Engineer: The target is a DUF2442 domain-containing protein from a Gammaproteobacteria bacterium.

Target sequence: MDETLIWRQCTDASERPMWCLLERIETSSITCTQGVYVIWHGGDEPETVRVGQAFFQPLAETLEALRGDEEVLAFRANGLFVTWAEVADAHKLDGVERYLGDRLEPLLGRRLAADPIEVNLPWGDE

Starting minibinder: MKSQITILREFFEDDLNDEEFNQFLDFLKANITVKEFKSFIKSGEEGKKALEIYLKEFKKLIQ

In silico complex, binder last:
Amino acid sequence: MDETLIWRQCTDASERPMWCLLERIETSSITCTQGVYVIWHGGDEPETVRVGQAFFQPLAETLEALRGDEEVLAFRANGLFVTWAEVADAHKLDGVERYLGDRLEPLLGRRLAADPIEVNLPWGDE
Amino acid sequence: MKSQITILREFFEDDLNDEEFNQFLDFLKANITVKEFKSFIKSGEEGKKALEIYLKEFKKLIQ
Repeated sequence: MDETLIWRQCTDASERPMWCLLERIETSSITCTQGVYVIWHGGDEPETVRVGQAFFQPLAETLEALRGDEEVLAFRANGLFVTWAEVADAHKLDGVERYLGDRLEPLLGRRLAADPIEVNLPWGDE
Repeated sequence: MKSQITILREFFEDDLNDEEFNQFLDFLKANITVKEFKSFIKSGEEGKKALEIYLKEFKKLIQ
């Protein structure tokens, strides 16, 4: 494990952790600016839809744009979930995104030509 | 397609080590807008030349 990330979650009405719905996150409350994100759908066989990074454009604005992304919205029938994590060192962003792409096999996007940097997955050991 | 960070790193890989690159990124975030940054990255050699103006100012600060 080359980096350990803190994958952000939302809370339910009982203040218990839950994965955020992409449509319902308050992007204005996201304070970290640089990091990675994972979007998946909650169908009978859940799949990772998109993995990406926020580099120069802040993470909040990046996620806001994804809420309007037609390719991502094509999967909305089953619910679209999102999590994100801060990556403080900009030179690690491509490697972290590459690793997540290799492990999660997102339906959208392409693998970056970067050496992977191993991180913990949002779901832990799985 | 190359990521924006890969393009920026390739522009200046002979000028900056990893620590200096992170500091330069912080400098850029404080001195240009997201719109300007995206324009520079898209403009190839002309964008690199624009960013070199900022690199010169940044290097004065770290001397």

Every structure and binding outcome here is a computed prediction, not a lab measurement.

Would the binder's S3Y mutant be a stronger or a weaker candidate?

Analyst: Far weaker, the prediction suggests. S3 sits in the binder's opening loop, where it hydrogen bonds to the target's D94 and rests against its L112. With tyrosine, no reliable bound arrangement emerges. The large ring may be unable to place its hydroxyl where serine does. The starting design remains the baseline.

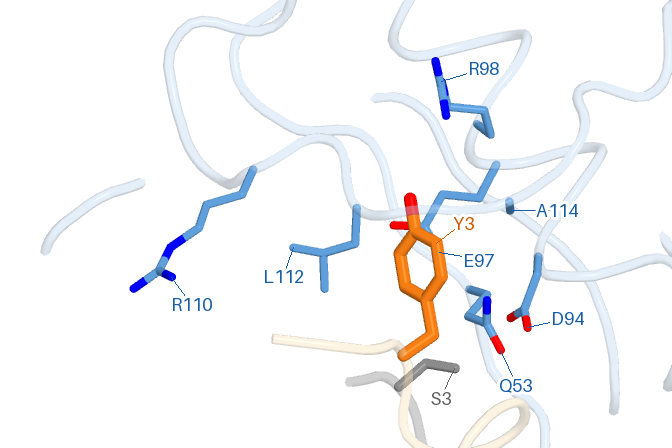
Close-up of S3Y near target D94 and L112, with the old side chain gray, the new one orange and target residues blue. Each close-up shows one of several predicted models, with close polar atoms joined by dashes; some don't hold up in repeat predictions, and the text doesn't count them.

Engineer: How does N22D, in the binder's second helix, alter the interaction?

Analyst: It leaves the predicted interaction about the same. N22 hydrogen bonds to the target's H91. Aspartate keeps that bond, packs against target D89, A90 and H91, and bonds to the backbone of the latter two. However, it brings a negative charge close to D89, and the binder's R9 loses touch with H91. Gains and costs may cancel, and N22 stays.

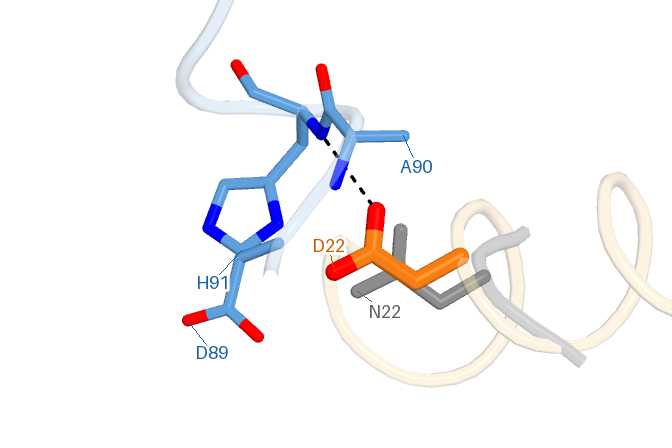
Close-up of N22D with target D89, A90 and H91.

Engineer: Would Q4I, in the first helix, be preferred over the baseline?

Analyst: No, the baseline is predicted to bind better. Q4 only grazes the target's F55, yet the isoleucine mutant has no dependable pose. So faint a contact doesn't explain the loss, and Q4 is kept.

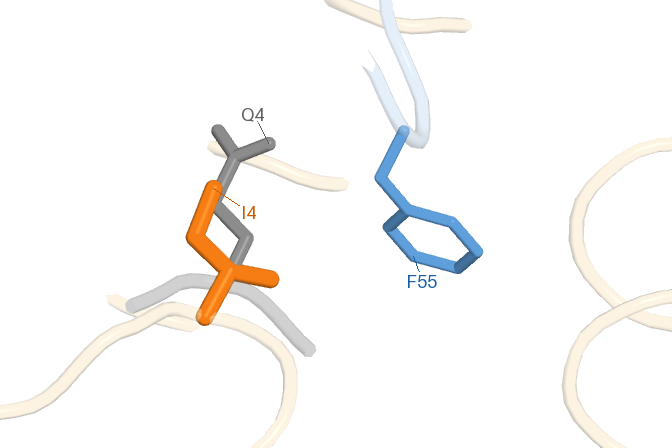
Close-up of Q4I with target F55.

Engineer: Would S3N make the binder worse or better?

Analyst: Worse, as modelled. Asparagine can hydrogen bond too, but the mutant's placement is uncertain, so nothing shows it replacing serine's contacts with target D94 and L112. Together with tyrosine, this suggests that the position needs a small side chain as well as a polar one. S3 stays.

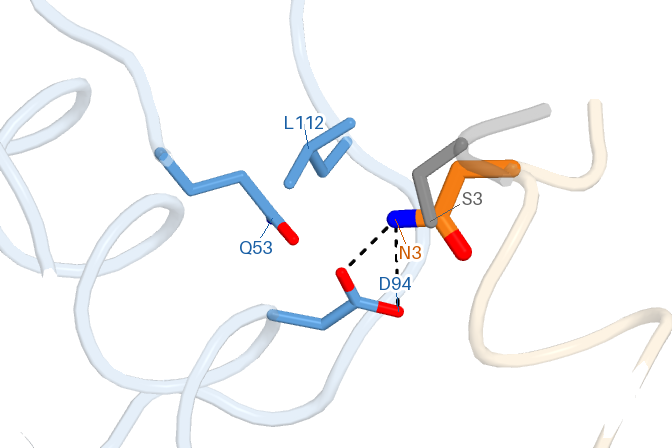
Close-up of S3N with target Q53, D94 and L112.

Engineer: Is V34T, in the third helix, a stronger or a weaker candidate?

Analyst: Neither; it seems equivalent in the prediction. V34 lies against the target's F56 and Q57. Threonine, similar in shape but more polar, keeps only Q57, and the binder's I5 loses contact with target A90. Those lost contacts appear dispensable here, but nothing is gained, so valine remains.

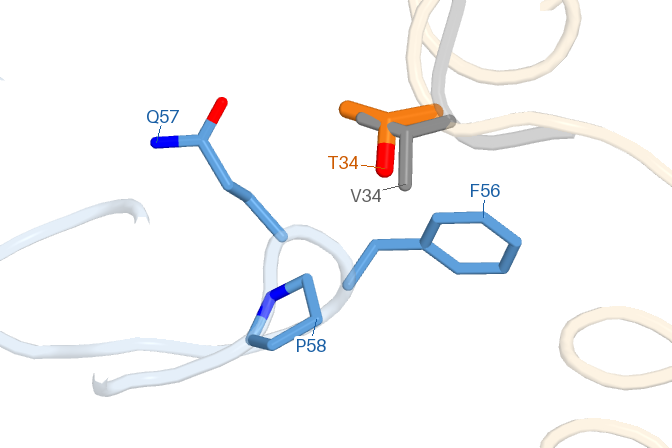
Close-up of V34T with target F56, Q57 and P58.

Engineer: What does I5P, near the start of the first helix, do to the interaction?

Analyst: The predicted interaction is enhanced. Isoleucine packs against target F55 and A90, whereas proline meets F55 and Q53. The binder's N22 also gains a hydrogen bond to target D89, while its R9 leaves H91. Proline is often comfortable in a helix's first turn, and its compact ring may let the binder settle more snugly. I5P joins the baseline.

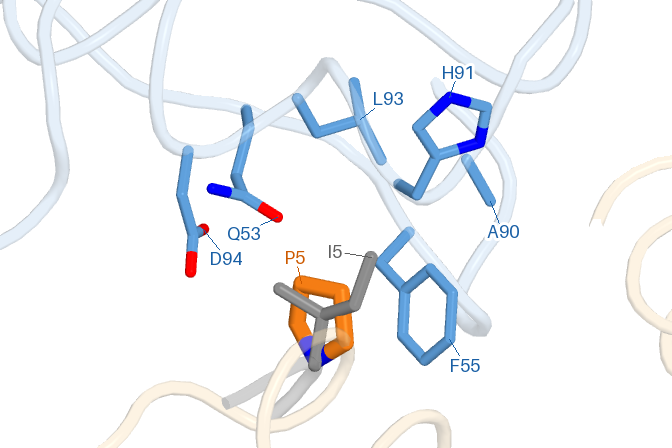
Close-up of I5P with target Q53, F55 and A90.

Engineer: Would K29R, in the second helix, be preferred over this new baseline?

Analyst: No, the computed binding is better with lysine. K29 hydrogen bonds to the target's Q34 and the backbone of F55, and lies along F56. Arginine does all of that, and the binder's R9 even regains H91, so the contacts don't account for the drop. K29 is retained.

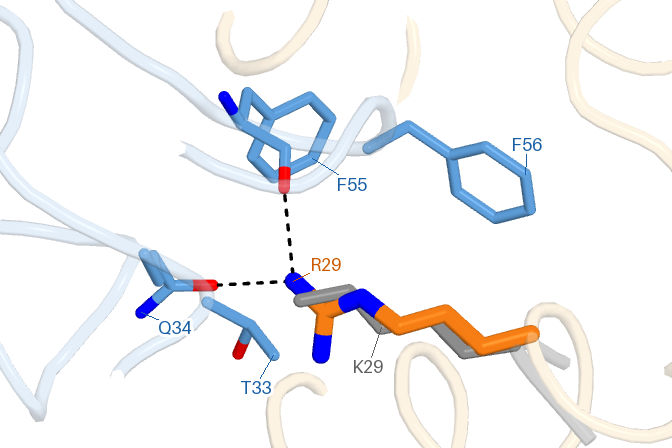
Close-up of K29R with target Q34, F55 and F56.

Engineer: Would Q4F make binding worse or better?

Analyst: Much worse, according to the prediction. In the current baseline, Q4 sits against the target's F55. Pairing two aromatic rings might sound attractive, but the mutant finds no convincing way to dock. Both hydrophobic replacements fare poorly, hinting that this spot suits a flexible, polar side chain. Q4 stays.

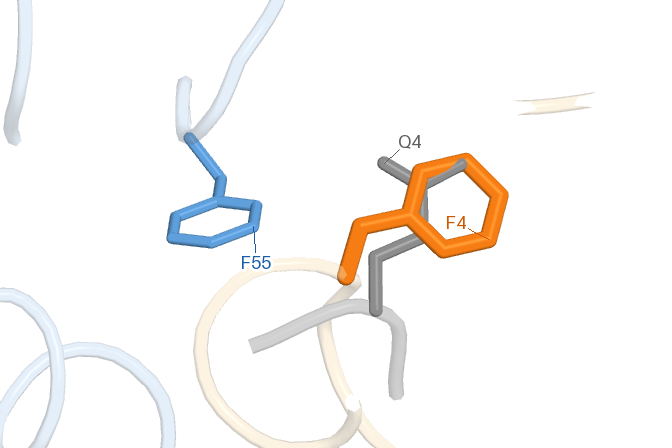
Close-up of Q4F overlaid on the baseline pose, with target F55.

Engineer: Would K29F be a stronger or a weaker candidate?

Analyst: Far weaker, it seems from the modelling, which yields no trustworthy complex. A phenyl ring cannot donate lysine's hydrogen bonds to target Q34 and the F55 backbone, and it may be too broad to lie beside F56 as lysine does. The baseline is unchanged.

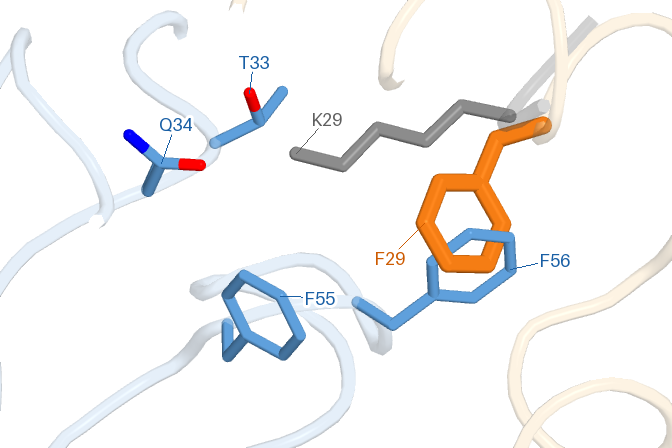
Close-up of K29F overlaid on the baseline pose, with target Q34, F55 and F56.

Engineer: How does M1S, at the binder's N-terminus, alter the interaction?

Analyst: It enhances the computed interaction. Neither methionine nor serine makes a lasting contact with the target, so the contacts offer no explanation, and any effect may be indirect. M1S is carried forward alongside I5P.

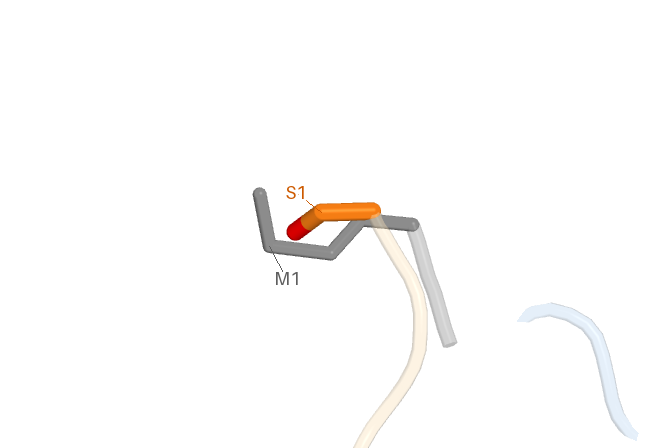
Close-up of M1S, with no target residue near enough to be drawn.

Engineer: Would P5L be preferred over that baseline?

Analyst: No, the baseline is expected to bind far better. Leucine keeps target F55 but trades Q53 for L93. The binder's S1 gains a backbone hydrogen bond with target A113, and its S3 touches L112. Meanwhile, binder Q4 comes off F55, and N22 loses its bonds to target D89 and the A90 backbone. Leucine's longer reach may shift the binder at the expense of more useful contacts. Proline stays.

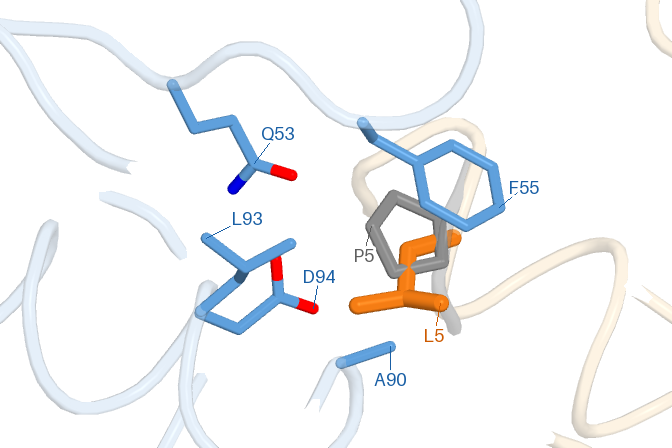
Close-up of P5L with target Q53, F55 and L93.

Engineer: Would L25V, in the second helix, make the binder worse or better?

Analyst: Better, as predicted. Leucine packs against the target's F55 and F56, while valine touches F55 and A90. The binder's F21 now reaches target A90 and H91, and its N22 packs against D89. A shorter hydrophobic side chain plausibly lets this helix sit closer to that stretch of the target. L25V enters the baseline.

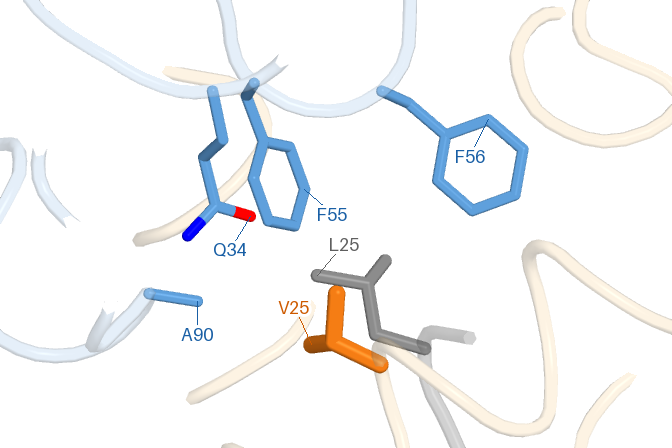
Close-up of L25V with target F55, F56 and A90.

Engineer: Is F37L, in the third helix, a stronger or a weaker candidate?

Analyst: Weaker, going by the prediction. F37 sits against the target's F55 and F56, and leucine still touches both. With the partners unchanged, the reason is uncertain, though leucine may fit those rings less well than a flat phenyl group does. F37 is kept.

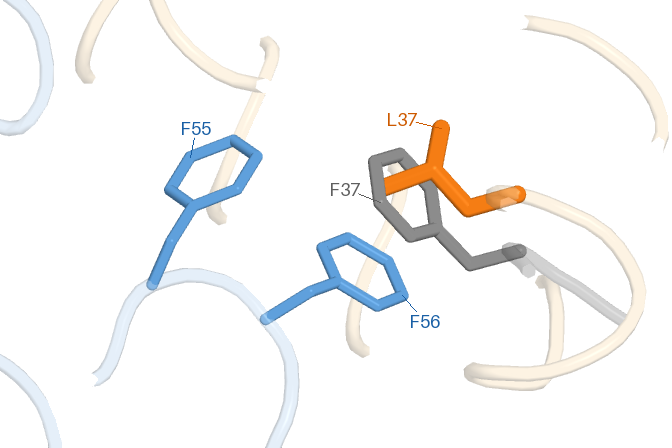
Close-up of F37L with target F55 and F56.

Engineer: How does L8Y, in the first helix, change the interaction?

Analyst: The modelled interaction is greatly diminished. L8 gives the target's F55 a nonpolar surface to rest on, and with tyrosine the binder has no well-defined place on the target. The larger, hydroxyl-tipped ring may crowd the packing around F55. Leucine remains.

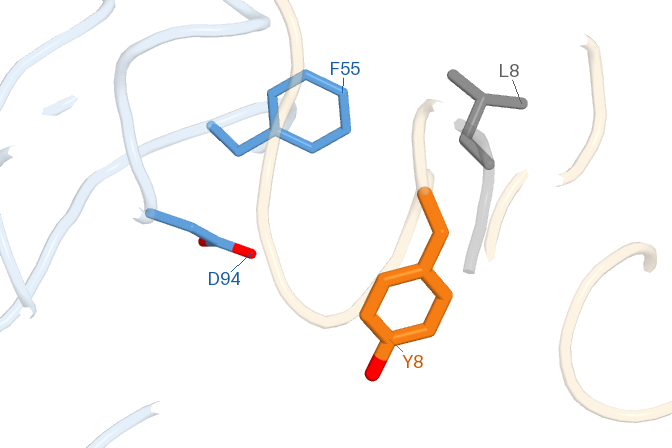
Close-up of L8Y overlaid on the baseline pose, with target F55 and D94.

Engineer: Would T6S, also in the first helix, be preferred over the baseline?

Analyst: No, predicted binding is far better with threonine. Both residues hydrogen bond to the target's D94, but in the mutant the binder's F21 and V25 lose contact with target A90. Threonine's extra methyl group may help hold the binder in position, something the hydrogen bond alone apparently cannot do. T6 stays.

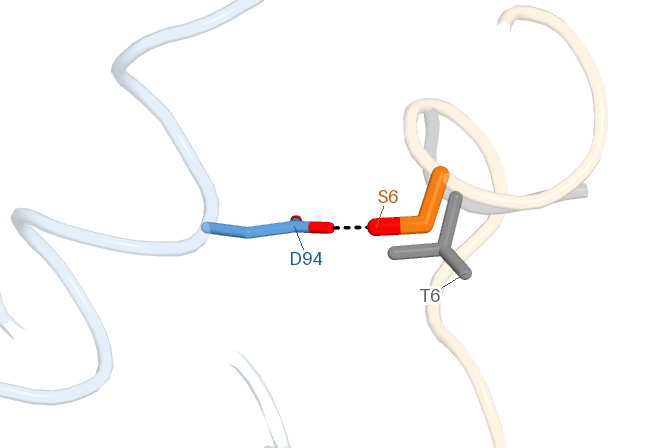
Close-up of T6S with target D94.

Engineer: Would T6N make things worse or better?

Analyst: Much worse, as computed. No credible pose appears, so there is no sign that the amide takes over threonine's bond to target D94. Taken with serine, this suggests that the position depends on both threonine's hydroxyl and its short, branched shape. The baseline holds.

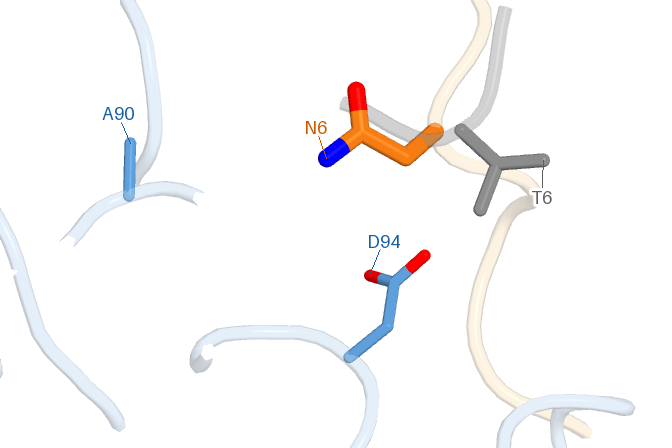
Close-up of T6N overlaid on the baseline pose, with target A90 and D94.

Engineer: Would K29M be a stronger or a weaker candidate?

Analyst: A far weaker one, by prediction. Methionine preserves lysine's packing against target F56 but loses the hydrogen bonds to Q34 and the F55 backbone, and the binder's L8 slips off F55. Those bonds probably matter, since phenylalanine cannot make them either. Arginine makes them and suffers less, though it still trails, so lysine's particular shape may count too. K29 remains.

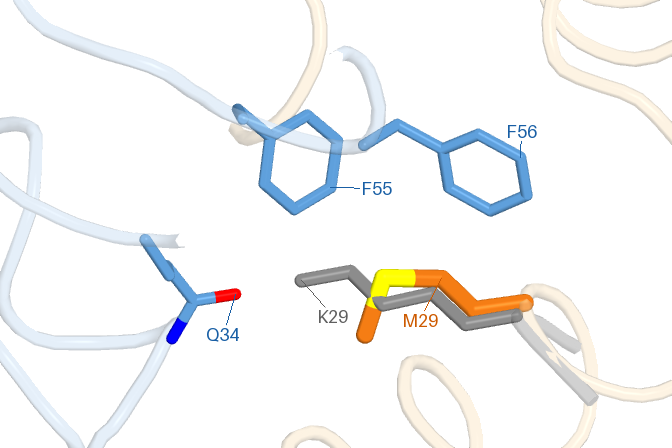
Close-up of K29M with target Q34, F55 and F56.

Engineer: What does F37Y do to the interaction?

Analyst: It sharply diminishes the predicted interaction. Tyrosine contacts target F55 and F56 just as phenylalanine does, so the contacts alone don't explain it. The added hydroxyl may be crowded or lack a partner in these nonpolar surroundings. With leucine also falling short, the site seems particular about size and shape, and F37 stays.

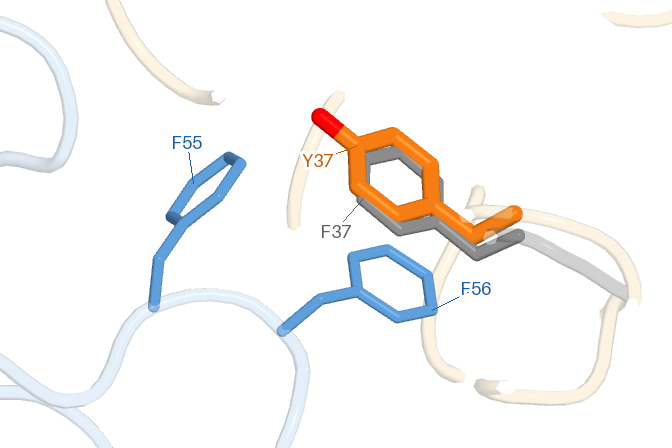
Close-up of F37Y with target F55 and F56.

Engineer: Which design comes out best overall?

Analyst: The one carrying M1S, I5P and L25V. It is predicted to bind far better than the starting design, and its interface is modelled with confidence.

Its sequence is: SKSQPTILREFFEDDLNDEEFNQFVDFLKANITVKEFKSFIKSGEEGKKALEIYLKEFKKLIQ

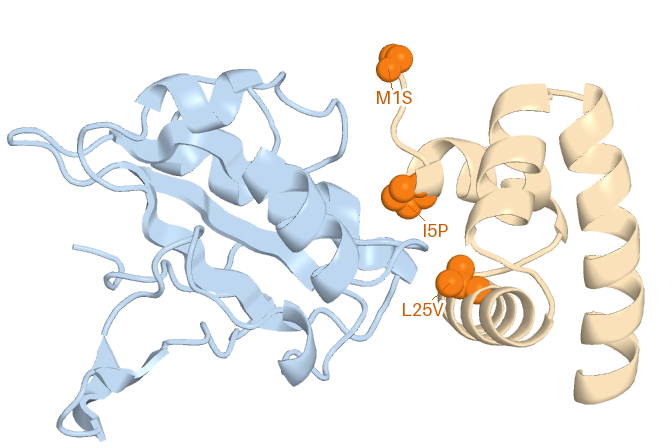
The whole final complex, with the target pale blue, the binder pale orange and the side chains that differ from the start as orange spheres.

Engineer: What does this target want from a binder?

Analyst: The predictions favor a closely fitted, mostly hydrophobic cradle for the target's loop residues F55 and F56. The binder's Q4, P5, L8 and V25 meet F55, its L28, I32 and V34 meet F56, and its F37 touches both. Of the residues tried, compact proline at 5 and valine at 25 do best, along with leucine at 8, phenylalanine at 37 and polar glutamine at 4. Position 34 tolerates threonine.

Around that cradle, they favor precisely sized polar groups. The binder's S3 and T6 hydrogen bond to target D94, and its K29 to Q34 and the F55 backbone. Binder N22, where aspartate is about equivalent, engages target D89 through H91, with F21 packing alongside. Binder K38 bonds to target Q57, though that position is untested. Serine is favored over methionine at position 1, for no evident reason.

The predictions argue against new aromatic bulk at binder positions 3, 4, 8 and 29, leucine at 5, and removing the hydrogen-bonding tip at 29. Even conservative swaps such as T6S, K29R and F37Y lower predicted binding while keeping the same partners, so preserving a contact is no guarantee of preserving the fit.